# Nanobody substitutions against an aldehyde-activating protein

The target is the aldehyde-activating protein from *Pseudoalteromonas xiamenensis*.

Target sequence: MEARCHCKNISIRIDHRPSQLTSCNCSFCYRIGALWGYFEPHEVDVYVEDKTAAGAYCHGDMYIRFHHCSSCGCTTHYTMTDKSQKQKVAVNFRMVGSALCDDIEVKLFDGANRSGFVR

Starting nanobody, numbered sequentially along its chain: QVQLVESGGGSAQPGGSLRLSCAVSGSTDNINRMGWFRQAPGKQRELVARITRVYNGTNYADSVKGRFTISRDNGWNTVYLQSNSLKPEDSAVYYCNVRRFVKGSGSFAEYWGQGTQVTVSS

Every structure and change in binding described here is predicted, not measured.

## Candidate 1: F101L and G106R

Compared with the starting binder, our first incumbent, F101L and G106R produce much looser predicted binding. In the binder's CDR3 loop, F101 rests against target S11 and Y47, while G106 grazes target E2 and R4. The candidate cannot be placed reliably, so its contacts are unknown. Losing an aromatic ring or a flexible glycine could each be responsible.

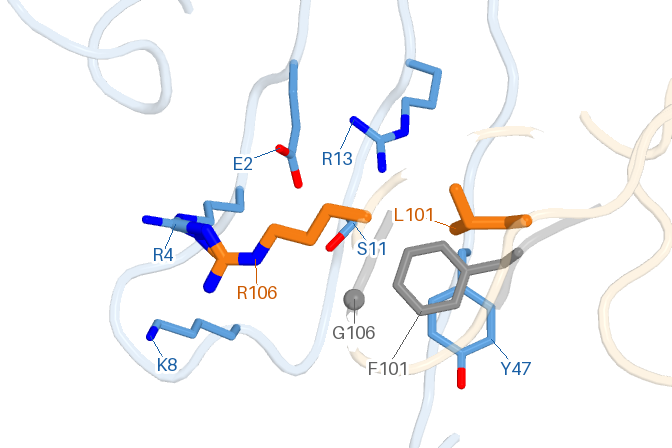
F101L and G106R, with old side chains gray, new ones orange and target residues, including E2, R4, S11 and Y47, blue. These views use one predicted model apiece and draw its polar contacts as dashes; the text counts only contacts that most of the models share.

## Candidate 2: V54T and F108Y

Under V54T and F108Y, the modelled interface becomes far weaker. Binder V54, in CDR2, touches target P41, and binder F108 lies across target S11, I12, R13, D45 and Y47. Both substitutions add a hydroxyl, which may be costly to bury, but no dependable structure emerges to check this.

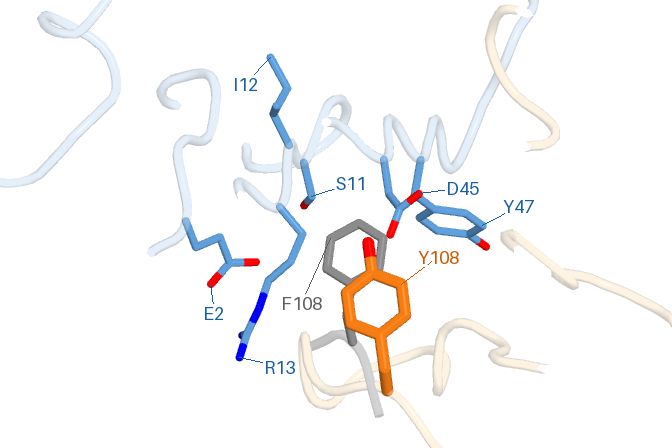
F108Y beside target S11, I12, R13, D45 and Y47.

## Candidate 3: Y55A and K103R

Predicted binding with Y55A and K103R holds, and the incumbent stays. Binder Y55 contacts target P41, T79, Q87, K88 and V89 and hydrogen-bonds to the M80 and K88 backbones; alanine keeps only P41. Binder position 103 trades packing against target Y47 for a hydrogen bond to it. Either tyrosine contributes less than its contacts suggest, or gains elsewhere offset its loss.

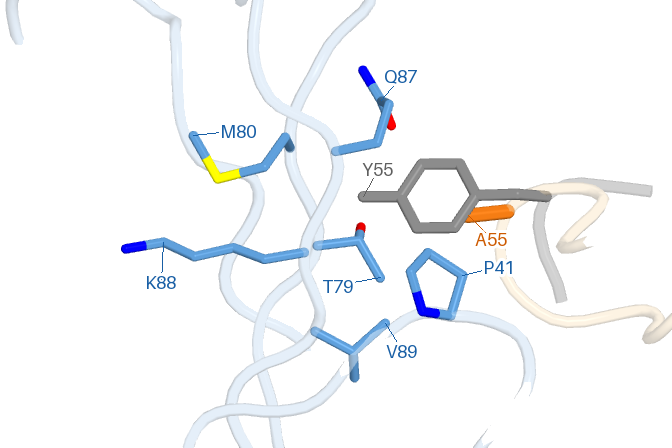
Y55A beside target P41, T79, M80, K88 and V89.

## Candidate 4: N59T and G106I

Here N59T and G106I are examined, and predicted binding is greatly diminished. Binder N59 originally leans on target H42, while binder G106 hardly reaches the target. The new arrangement is uncertain, though branched isoleucine may resist a loop shape that glycine allows.

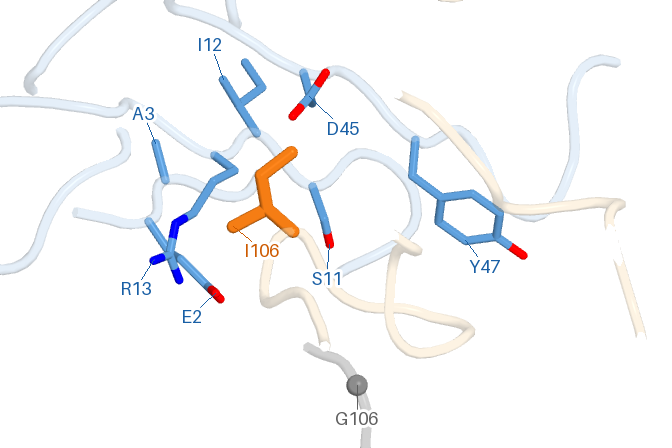
G106I, overlaid on the incumbent's pose, near target E2, S11 and R13.

## Candidate 5: V54I and Y55S

Swapping in V54I and Y55S leaves an about equally good predicted binder, so neither is kept. Serine retains only target P41, but isoleucine reaches beyond P41 to target V44, T79 and V89. A larger hydrophobic side chain at binder position 54 may take over some of its neighbour's work.

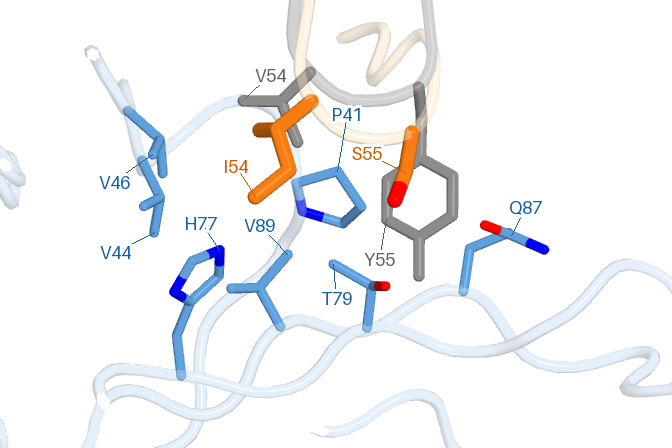
V54I and Y55S among target P41, V44, T79 and V89.

## Candidate 6: R33Y and Y55F

For R33Y with Y55F, the computed verdict is destabilizing for binding. Binder R33, in CDR1, forms salt bridges with target D15 and D45 and a hydrogen bond to the H42 backbone; tyrosine merely brushes D45. Binder F55 keeps much of its packing but loses its hydrogen bonds. Since other candidates tolerate losing Y55, the missing charge is the likelier cause.

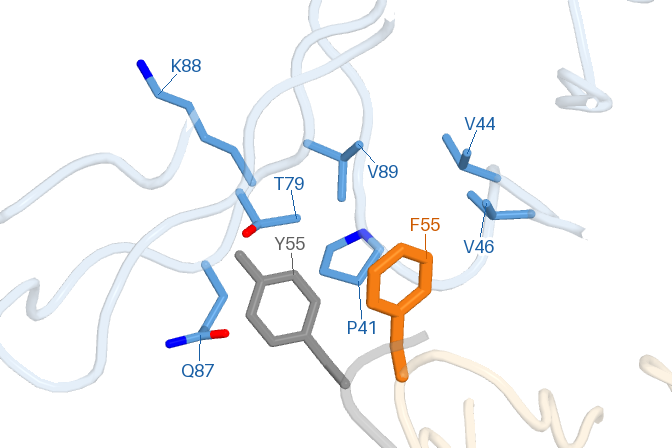
Y55F beside target P41, V44, T79 and V89.

## Candidate 7: K103V and F108Y

Against the incumbent, K103V and F108Y produce far looser computed binding. Both original binder residues touch target Y47, and their replacements cannot be located with confidence. F108Y again accompanies a large loss, although the shorter, uncharged valine could also matter.

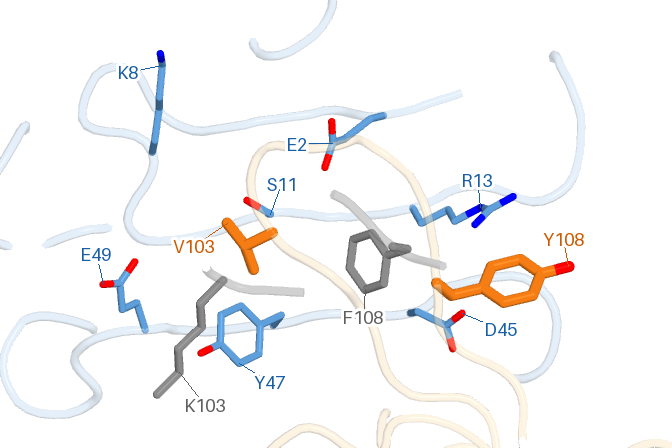
K103V and F108Y near target R13, D45, Y47 and E49.

## Candidate 8: F101W and K103M

Under F101W and K103M, the interface is expected to become weaker. Tryptophan still meets target S11 and Y47, but methionine nearly loses the lysine's contact with Y47. Binder F108 also slips off target S11 and I12, perhaps because the larger ring crowds it.

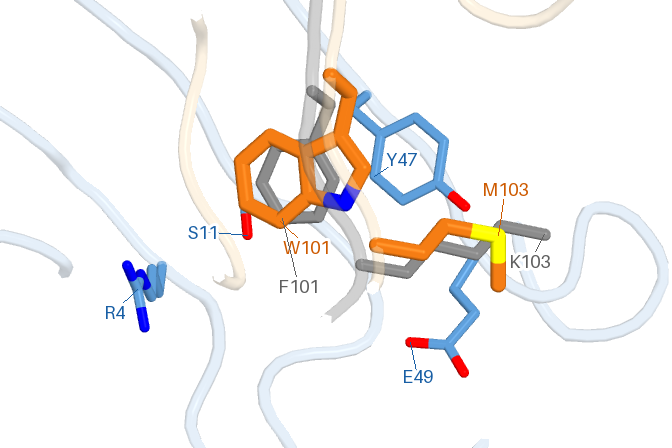
F101W and K103M near target S11, Y47 and E49.

## Candidate 9: R99P and F108L

Predicted binding with R99P and F108L worsens sharply, leaving no trustworthy pose. Binder R99 pairs with target D15 and D45 despite sitting near the positive target R13. Proline removes that charge and constrains the backbone, while leucine removes the broad ring of binder F108. Either could hurt.

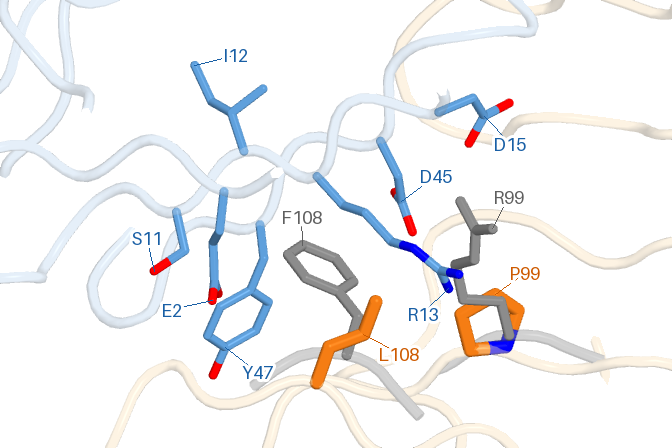
R99P and F108L near target R13, D15, D45 and Y47.

## Candidate 10: Y55F and K103R

Next come Y55F and K103R. Modelled binding is essentially unaffected, and the incumbent stands. Phenylalanine keeps target P41, T79 and V89 but gives up the tyrosine's hydrogen bonds, while arginine moves from target Y47 to a salt bridge with E49. The loss and gain may cancel, or both may be small.

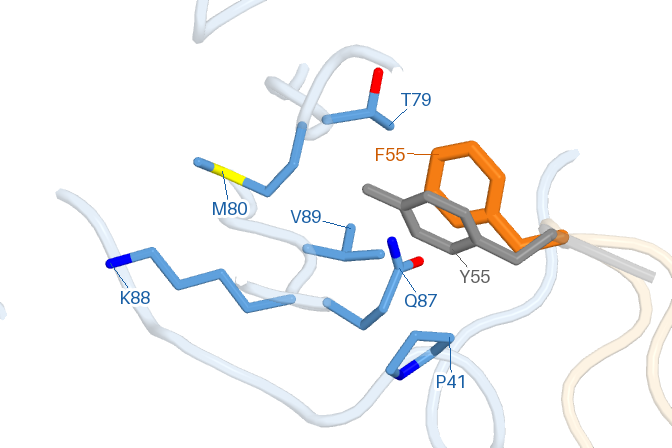
Y55F beside target P41, T79, M80, K88 and V89.

## Candidate 11: G106L and F108Y

Swapping in G106L and F108Y leaves a much weaker predicted binder. Leucine adds bulk where glycine skims target E2 and R4, and tyrosine adds a hydroxyl to a closely packed ring. The resulting complex is too uncertain for its contacts to explain the loss.

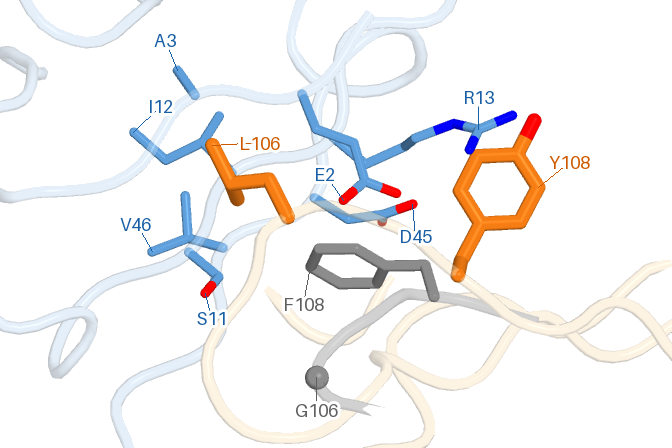
G106L and F108Y, overlaid on the incumbent's pose, near target E2, S11, R13 and D45.

## Candidate 12: S107E and F108L

The variant carrying S107E and F108L is predicted to destabilize binding. Leucine retains target R13 and D45 but lacks the ring's reach to S11, I12 and Y47. Binder position 107 only exchanges a glancing contact with target E2 for one with R13. Nearby binder residues find new contacts, apparently too little to compensate.

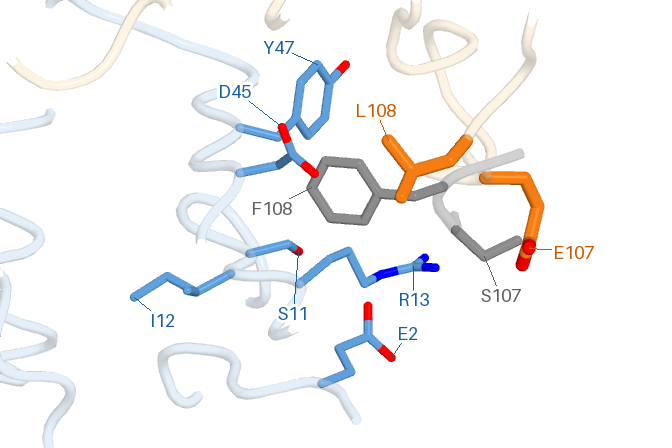
S107E and F108L near target E2, R13, D45 and Y47.

## Candidate 13: F101N and F108Y

Relative to the incumbent, F101N and F108Y produce much looser modelled binding. Both binder phenylalanines cover target S11 and Y47. More polar replacements plausibly undermine this shared packing, though no reliable placement confirms it.

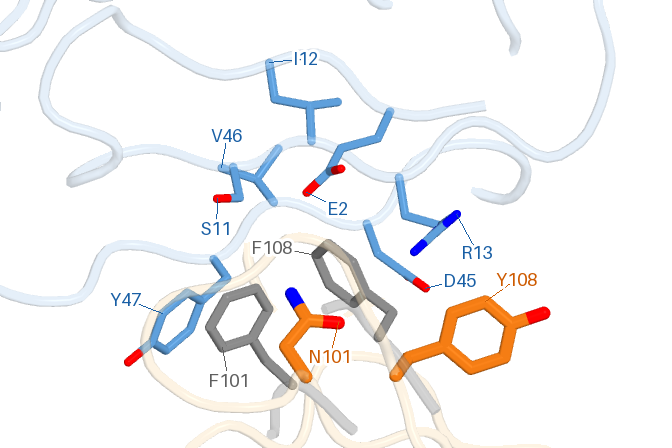
F101N and F108Y near target S11, R13, D45 and Y47.

## Candidate 14: T52V and V54F

Under T52V and V54F, the predicted interface becomes stronger, and this candidate becomes the incumbent. Binder V52 touches target H42, as threonine does. Where binder V54 meets only target P41, phenylalanine reaches V44, V46, H77, T79 and V89. Covering this largely hydrophobic patch probably outweighs the hydrogen bonds lost from binder N32 and Y55, although neither substitution is tested alone.

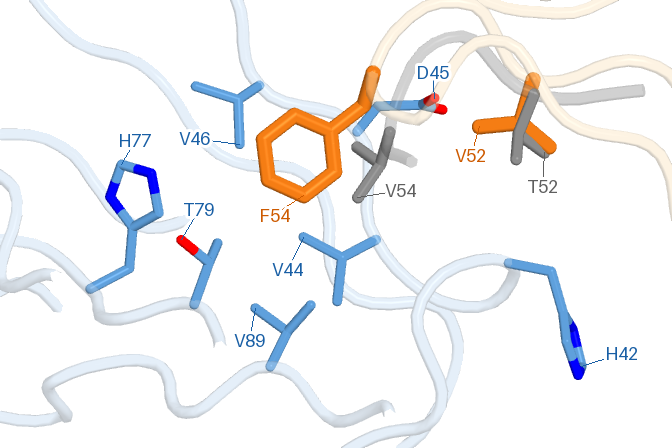
T52V and V54F among target H42, V44, V46, H77, T79 and V89.

## Candidate 15: Y55A and K103R

Predicted binding with Y55A and K103R improves, and both are carried forward. In the incumbent they modify, binder Y55 rests on target P41 and binder K103 already pairs with target E49. Alanine touches target P41 and H42, while arginine keeps the salt bridge and adds packing against E49.

The same pair is neutral in candidate 3, so context matters. With binder F54 covering target T79 and V89, a bulky neighbour may now be redundant or obstructive.

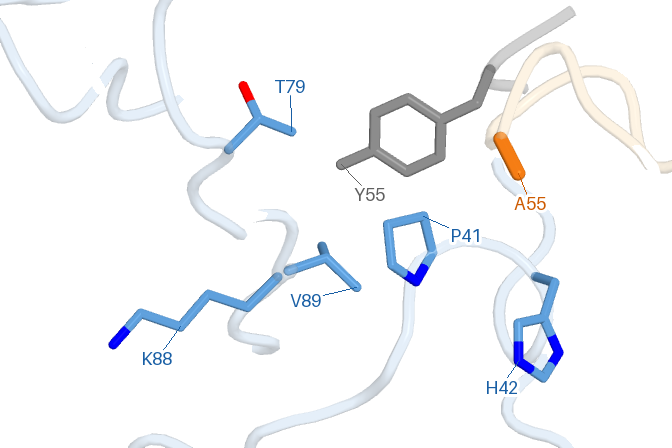
Y55A beside target P41, H42, T79 and V89.

## Candidate 16: R50K and F101W

Here R50K and F101W are examined. Computed binding is greatly diminished, and neither is kept. Like the arginine it replaces, lysine engages target D15 and H42, and tryptophan preserves contact with target S11 and Y47. However, binder R33 loses its salt bridge to target D45 and its hydrogen bond to the H42 backbone. The damage may therefore be indirect.

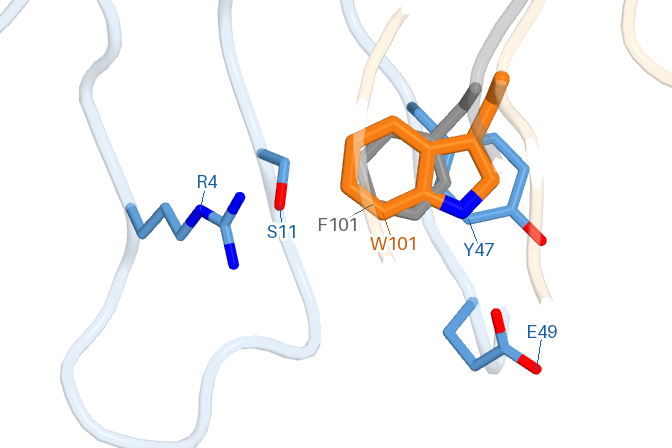
F101W near target R4, S11, Y47 and E49.

## The final design

The best design is candidate 15, which carries T52V, V54F, Y55A and K103R. It is predicted to bind far better than the starting nanobody, with moderate confidence in the modelled interface.

Final sequence: QVQLVESGGGSAQPGGSLRLSCAVSGSTDNINRMGWFRQAPGKQRELVARIVRFANGTNYADSVKGRFTISRDNGWNTVYLQSNSLKPEDSAVYYCNVRRFVRGSGSFAEYWGQGTQVTVSS

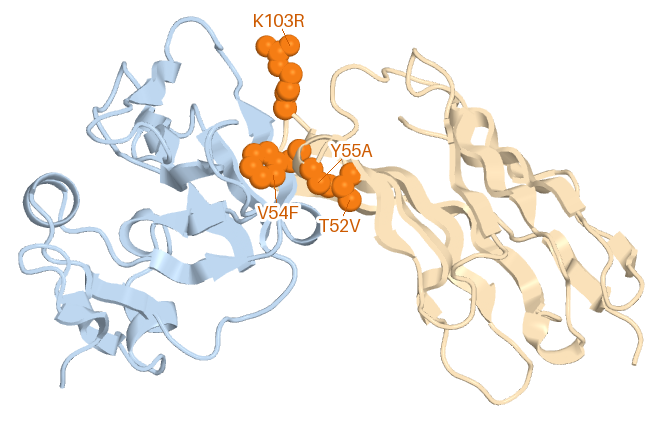
The whole complex, with the target pale blue, the binder pale orange and the side chains of T52V, V54F, Y55A and K103R as orange spheres.

## What this target wants from a binder

Because substitutions come in pairs, preferences at single positions are inferences. In CDR2, the predictions favor phenylalanine at binder position 54, against target V44, V46, H77, T79 and V89, accompanied by valine at 52 and a small residue at 55.

They also favor arginines facing the target's acidic residues: binder R33 and R99 at D15 and D45, binder R50 at D15, and binder R103 at E49.

In CDR3, the predictions favor keeping binder F101 and F108 over target S11 and Y47, along with glycine at binder position 106. Every candidate that alters one of these fares worse. The changes to avoid are resizing those rings or making them more polar, adding bulk at 106, and disturbing the salt bridges to target D15 and D45.